# Reading a nanobody interface on a Streptomyces protein

The target is a DUF5753 domain-containing protein from Streptomyces, possibly just one domain of it.

Target sequence: MEYLESKYTDHFAAVAELEQQATLIQQFALTLIPGVFQTEAYARALFRAYRPNHTAEELDEAVVIRTKRSRILDGPMKPVVWTLLDESVLRRRVGGSQVMAEQLGRVADLAEAGRLRLHVLPYEVGAHALQQSLLTLMSFEDSAPVAYAEGFLTGNLMDDPALVTASQTAYALALSDALSREDSLALVRAAAEEHAHGQQ

Starting nanobody: QVQLQESGGGLVQAGGSLRLSCAASGSIPKNGIYTWYRQAPGKQREWVATMFSYGRKLYASSVEGRFTLSRDNAKNTVYLQMNSLKPEDTAVYYCNLNGSGEQYWGQGTQVTVSS

Predicted complex (target, then binder):
Amino acid sequence: MEYLESKYTDHFAAVAELEQQATLIQQFALTLIPGVFQTEAYARALFRAYRPNHTAEELDEAVVIRTKRSRILDGPMKPVVWTLLDESVLRRRVGGSQVMAEQLGRVADLAEAGRLRLHVLPYEVGAHALQQSLLTLMSFEDSAPVAYAEGFLTGNLMDDPALVTASQTAYALALSDALSREDSLALVRAAAEEHAHGQQ
Amino acid sequence: QVQLQESGGGLVQAGGSLRLSCAASGSIPKNGIYTWYRQAPGKQREWVATMFSYGRKLYASSVEGRFTLSRDNAKNTVYLQMNSLKPEDTAVYYCNLNGSGEQYWGQGTQVTVSS
């Protein structure tokens, strides 16, 4: 759940369980760093934007919940994760320049260490097949793949073969327009440096 | 255009069993995902179990080993067999169907487990 607490999208726990069982996760993010890669500071900035009148305790609790989700990356039986980011994810200063620099540094470090396969859709592509959606594809060793589409206050799990195939096709089309792994990593590191060195 | 009707709730003593039913009618999607949720008074809605269209079943850790999903395709009904019930299982249980990009909810059925 990248946007809100599970009370507004009733599939959060089921999706978290699916992610732990997946052998391959393919994500597309349009505006925000995917939750599994978020730093505490980035997650804190997001929660403040959604809940401006929160208590300090509510904020700390929300951050702990988000941090626990990222632990799928730490286990010995971890899925292969592909992450496709729109360039806009790199540019929005969630939490300000220092928070963004740290956040993008984390993504770049994970990509360089092989913990995720990173691709960026640069602005020069223009429109692409995933422009209007957030999408997660989950593949399993012993069962049919599942797609999850997320929006404001809603989330839809899909295992209908026609919907899963349409989602896979859209992901492949978008990926075919993306930068290579090397160029994507370089762009993310350059964006982190720009944030760190005061491109305010 | 899809209606869900839960049934099978009731009062039961701790250690007992109940079977909940979620009967679907109307324009039922061919490949639907059925999910059971529960909500106790004053608490957040909690995920219980999910039945995928290809037979995969997932359970929350709090119910795994005690609750079992099954279905009867001829009746368009998904069942939740609840064994070894505990007072903390007391809640309104809701059925959700997610199919073809749409979500449908039942009205809920009350389960009360006395100590």

The site spans a helical stretch (Ala13, Ala14, Glu17, Leu18, Gln21), strand residues (Val146, Asn156 to Met158) and nearby residues including Phe140, Ser143, Ala144 and Asp159 to Pro161. All structures and binding outcomes here are computed, not measured.

Numbering is sequential along each chain, without an antibody scheme. Mutations are always in the nanobody, and the residues they contact are the target's. Each mutant is built on and compared with the working design, the best so far.

## 1. Positions 54 and 56

Do phenylalanine in place of Tyr54 and lysine in place of Arg56 improve recognition of the target?

Prediction: Yes, recognition improves, and this becomes the working design. In CDR2, the ring at 54 keeps Ala144 and Asp159 and trades Pro161 for Ser143 and Val146. Lys56 keeps Phe140 and the Gln21 hydrogen bond, loses the bond to Ser143 and adds Leu18. Extra nonpolar contact may help, though neither mutation can be credited alone.

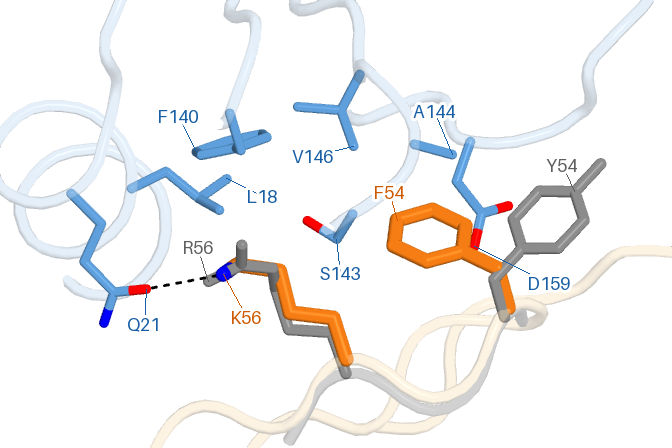
Phe54 and Lys56 near target Leu18, Gln21, Phe140 and Val146, with old side chains gray, new ones orange and target residues blue. Each close-up shows one of several predicted models, with close polar atoms joined by dashes; the text follows the consensus of the predictions, so the two can differ.

## 2. Positions 33 and 58

Is binding preserved with aspartate in place of Ile33 and serine in place of Leu58?

Prediction: No, it is reduced. Ile33 in CDR1 rests on Leu157, Met158 and Asp159, whereas Asp33 finds no lasting partner. Ser58 in CDR2 trades leucine's packing on Ala14 and Leu18 for hydrogen bonds to their backbone, and the pose shifts. Polar groups seem poor substitutes here.

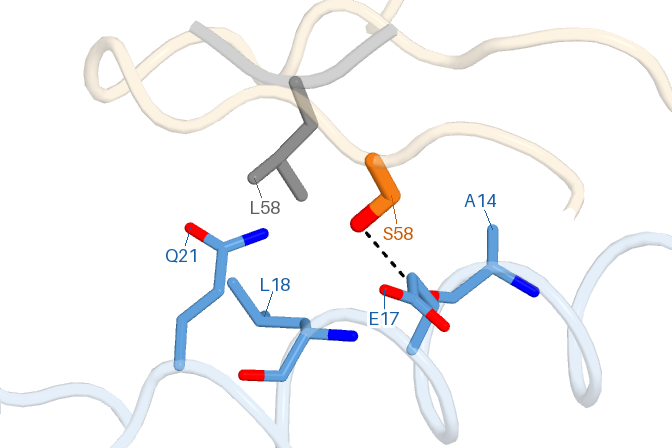
Serine in place of Leu58, beside target Ala14, Glu17 and Leu18.

## 3. Position 52

With asparagine in place of Phe52, does the mutant retain, exceed or fall short of the working design's binding?

Prediction: It falls far short, with no reliable pose. Phe52 in CDR2 lies against Leu18, Val146, Leu157 and Asp159. This largely hydrophobic patch probably suits a small polar amide poorly.

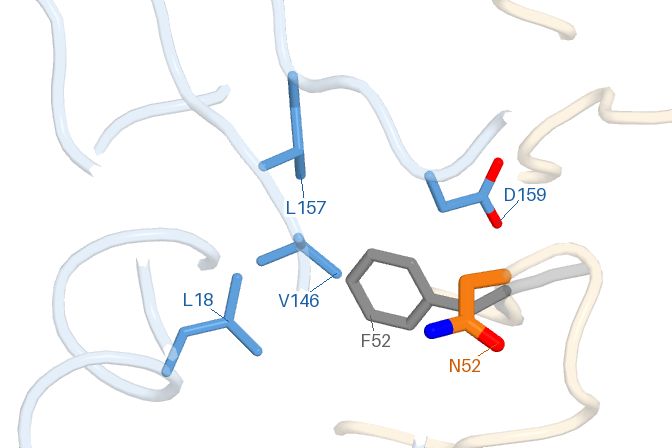
Asparagine in place of Phe52, overlaid on the earlier pose near target Leu18, Val146 and Leu157.

## 4. Positions 33 and 52

Are valine in place of Ile33 and tryptophan in place of Phe52 neutral for binding?

Prediction: No, they are strongly detrimental, and the complex cannot be modelled with confidence. Both original residues touch Leu157 and Asp159. Valine may reach too little or tryptophan may crowd the patch, so hydrophobicity alone seems insufficient.

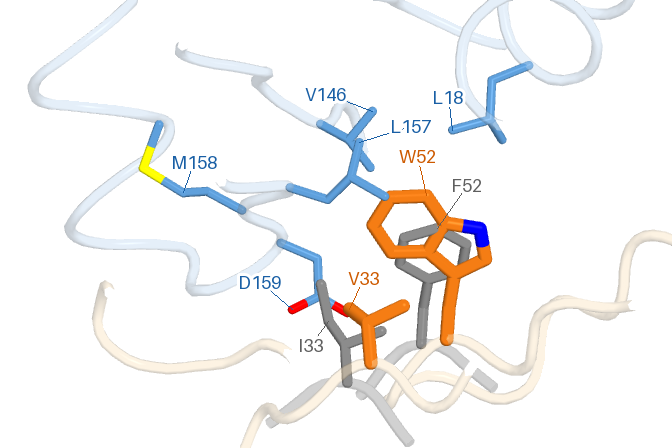
Val33 and Trp52 with target Leu18, Val146, Leu157 and Asp159.

## 5. Positions 56 and 58

Do glutamine in place of Lys56 and tyrosine in place of Leu58 make a tighter or a looser binder?

Prediction: Much looser, with no dependable pose. Glutamine removes the charge and shortens the side chain reaching Gln21 and Phe140. Tyrosine may be too bulky where leucine meets the helix.

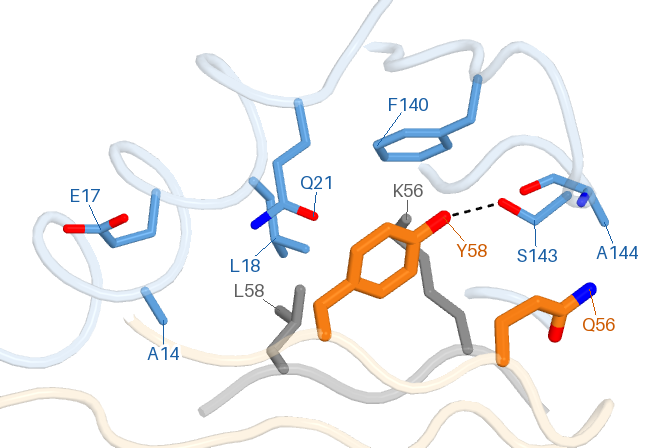
Gln56 and Tyr58 with target Glu17, Leu18, Gln21 and Phe140.

## 6. Positions 56 and 100

Do serine in place of Lys56 and glycine in place of Ser100 improve recognition?

Prediction: No, recognition worsens sharply and no convincing pose emerges. Ser100 in CDR3 only grazes the target, so losing lysine's reach to Leu18, Gln21 and Phe140 is the likelier cause, although glycine could also loosen the loop.

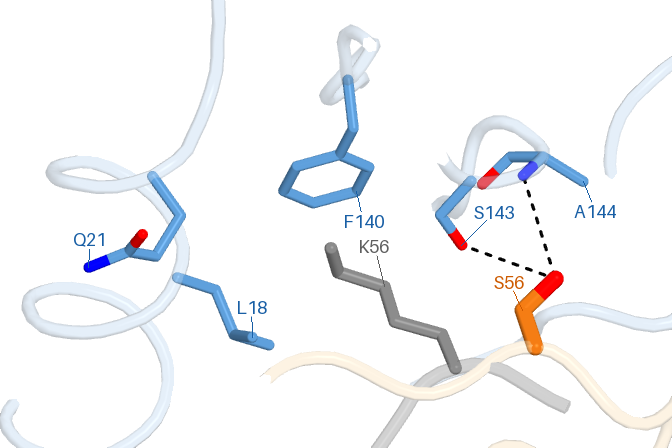
Serine in place of Lys56, near target Leu18, Gln21 and Phe140.

## 7. Positions 54 and 58

Is binding preserved with leucine in place of Phe54 and alanine in place of Leu58?

Prediction: No, it is greatly reduced. Leu54 makes a backbone hydrogen bond to Asp159 but loses the ring's packing on Ser143, Ala144 and Val146. Ala58 only brushes Glu17. Both smaller side chains probably cover too little surface.

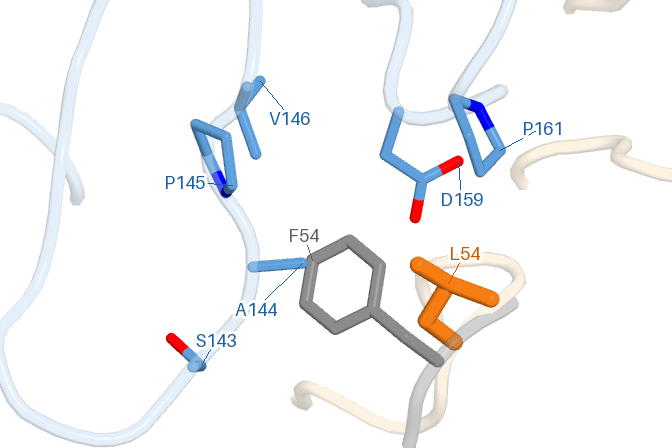
Leucine in place of Phe54, near target Ala144, Val146 and Asp159.

## 8. Position 58

With isoleucine in place of Leu58, does the mutant retain, exceed or fall short of the working design's binding?

Prediction: It exceeds it, and Ile58 is carried forward. Both isomers pack on Ala14, Glu17 and Leu18, so the contacts do not explain the gain. Isoleucine's branching may simply fit the helix better.

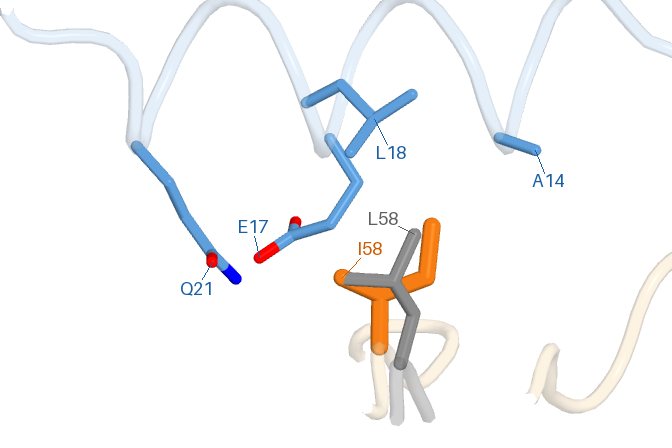
Isoleucine in place of Leu58, beside target Ala14, Glu17 and Leu18.

## 9. Positions 52 and 53

Are proline in place of Phe52 and asparagine in place of Ser53 neutral for binding?

Prediction: No, they are very detrimental. Pro52 abandons the hydrophobic patch and scarcely reaches Asp159. Asn53 keeps the backbone hydrogen bond to Asp159 but loses the one from serine's hydroxyl. New contacts elsewhere apparently cannot compensate.

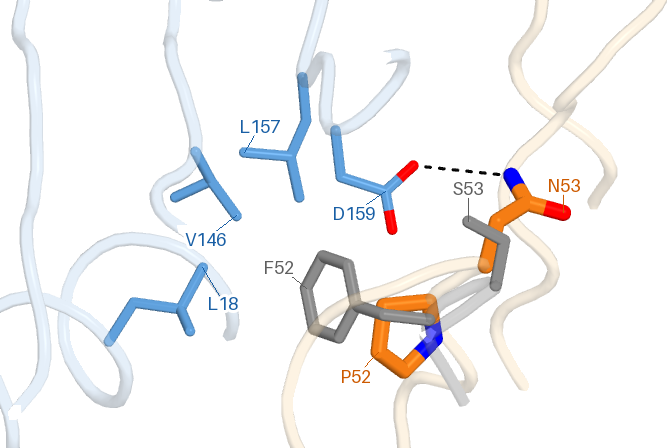
Pro52 and Asn53 with target Leu18, Val146, Leu157 and Asp159.

## 10. Positions 52 and 56

Do leucine in place of Phe52 and serine in place of Lys56 make a tighter or a looser binder?

Prediction: Looser, and in a different pose. Leu52 keeps Val146, Leu157 and Asp159 but loses Leu18. Ser56 bonds to Asp159, leaving lysine's partners Gln21, Phe140 and Ser143. That lost anchor may explain the rearrangement.

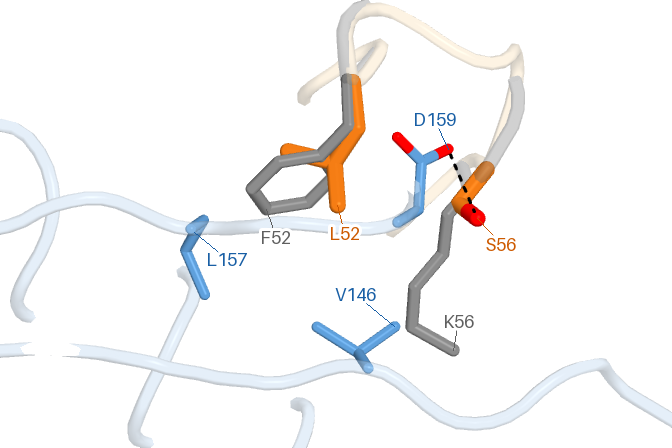
Leu52 and Ser56 near target Val146, Leu157 and Asp159, with the earlier binder overlaid on the mutant's pose.

## 11. Positions 33 and 54

Do lysine in place of Ile33 and threonine in place of Phe54 improve recognition?

Prediction: No, recognition is far worse. Lys33 exchanges packing on Leu157 and Asp159 for a hydrogen bond to the Leu157 backbone, while Thr54 hardly meets Ala144 and Asp159. The lost packing probably outweighs the new bond.

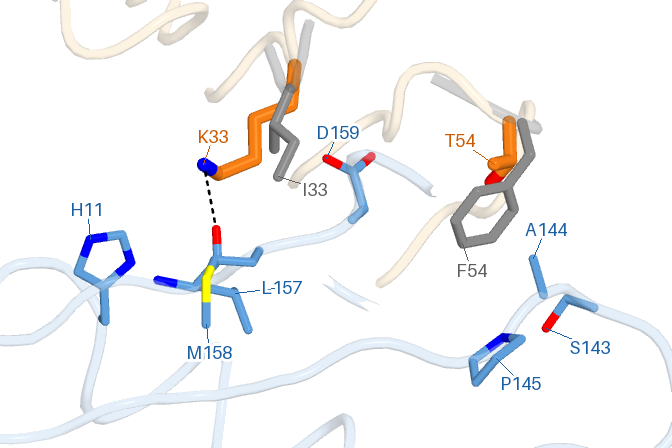
Lys33 and Thr54 with target Ala144, Leu157 and Asp159.

## 12. Positions 50 and 54

Is binding preserved with tyrosine in place of Thr50 and lysine in place of Phe54?

Prediction: No, it drops steeply. In CDR2, Tyr50 packs on Ala14 and Leu157, where threonine only skims Ala14. Lys54 touches Pro161 and bonds to Asp159 through its backbone, but leaves Ser143, Ala144 and Val146. Losing the ring is a plausible cause, though Tyr50 may contribute.

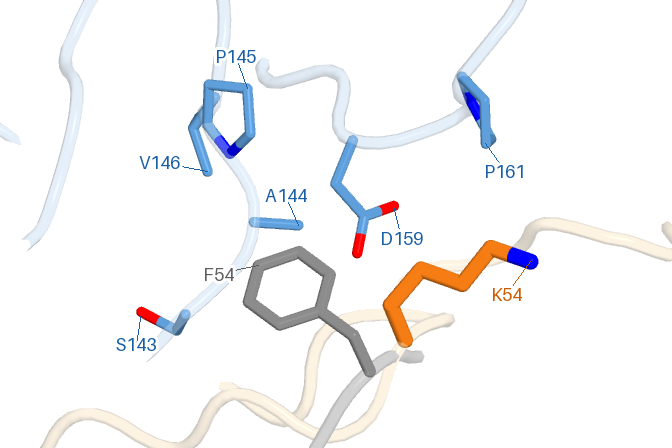
Lysine in place of Phe54, near target Ala144, Asp159 and Pro161.

## 13. Positions 31 and 52

With tyrosine in place of Asn31 and leucine in place of Phe52, does the mutant retain, exceed or fall short of the working design's binding?

Prediction: It exceeds it, and both mutations are kept. Tyr31 in CDR1 packs on Asp160 and Pro161, which asparagine only grazes. Leu52 touches phenylalanine's partners lightly, and Phe54 gains Pro161 while losing Ser143, Val146 and Asp159. Aromatic packing on proline may offset the losses, but neither mutation is tested alone.

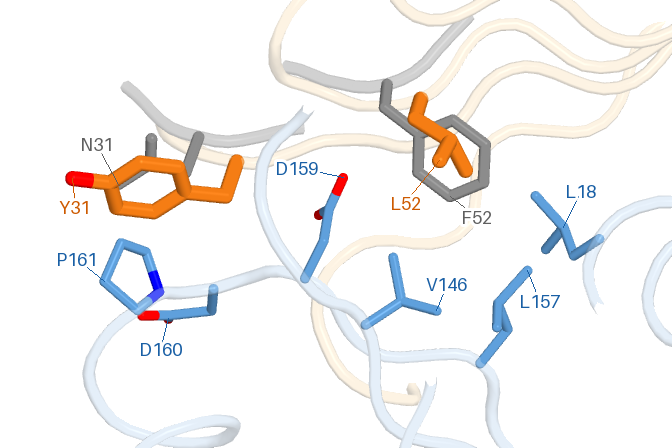
Tyr31 and Leu52 with target Val146, Leu157, Asp160 and Pro161.

## 14. Positions 52 and 58

Are glutamate in place of Leu52 and leucine in place of Ile58 neutral for binding?

Prediction: No, they are severely detrimental, leaving no trustworthy pose. Leu58 is tolerated in earlier designs, so suspicion falls on Glu52, which would put a negative charge beside the hydrophobic patch and Asp159.

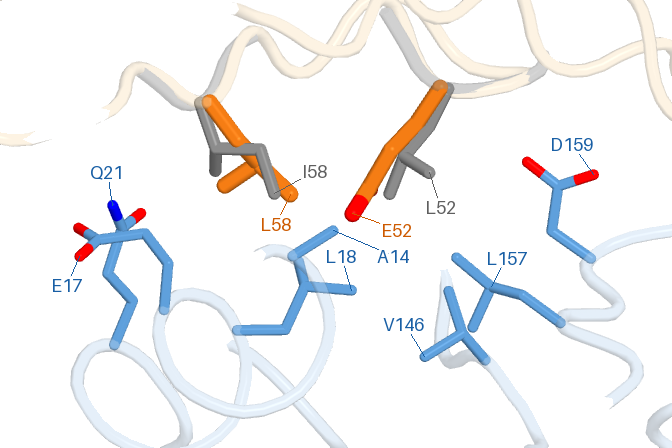
Glu52 and Leu58 overlaid on the earlier pose, near target Leu18, Val146 and Asp159.

## 15. Positions 53 and 100

Do lysine in place of Ser53 and aspartate in place of Ser100 make a tighter or a looser binder?

Prediction: Much looser. Despite its opposite charge, Lys53 holds Asp159 only through its own backbone, losing serine's side-chain bond. Asp100 gives up light contact with Asn156, Asp160 and Leu163, perhaps repelled by Asp160.

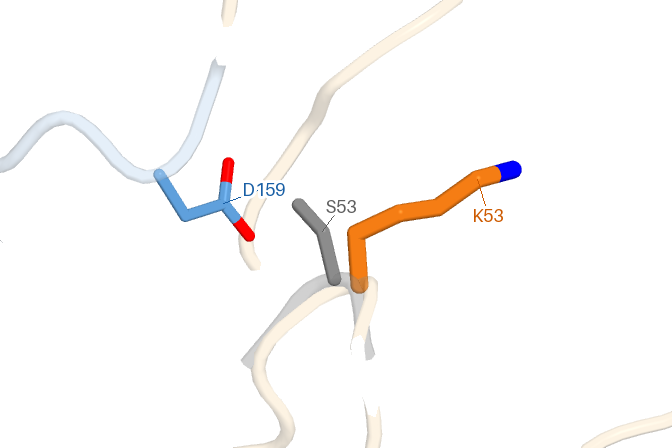
Lysine in place of Ser53, beside target Asp159.

## What this target wants

The best design is mutant 13, carrying Tyr31, Leu52, Phe54, Lys56 and Ile58. It is predicted to bind far better than the starting nanobody, with a confidently modelled interface.

Final sequence: QVQLQESGGGLVQAGGSLRLSCAASGSIPKYGIYTWYRQAPGKQREWVATMLSFGKKIYASSVEGRFTLSRDNAKNTVYLQMNSLKPEDTAVYYCNLNGSGEQYWGQGTQVTVSS

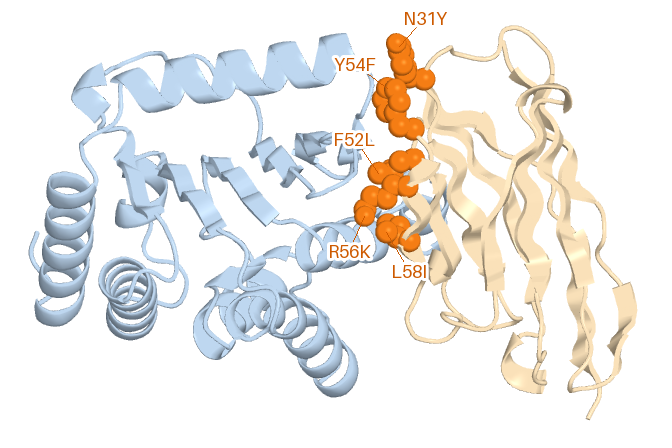
The final complex, with the target pale blue, the nanobody pale orange and side chains that differ from the start as orange spheres.

The predictions favor hydrophobic packing around a few well-placed hydrogen bonds. On the binder, that means aromatic rings at 31 and 54 near target Pro161, isoleucine at 33 against Leu157 to Asp159, and isoleucine at 58 on the helix alongside framework Trp47. Position 52 accepts phenylalanine or, together with Tyr31, leucine. Small Ser53 bonds to target Asp159, and long Lys56 reaches Gln21 and Phe140.

The predictions disfavor polar or charged side chains at 33 and 52, losing the ring at 54, enlarging 53, trading Lys56 for a shorter neutral residue, and small or bulky residues at 58. Most of this evidence comes from paired mutations, so the role of each position remains an inference.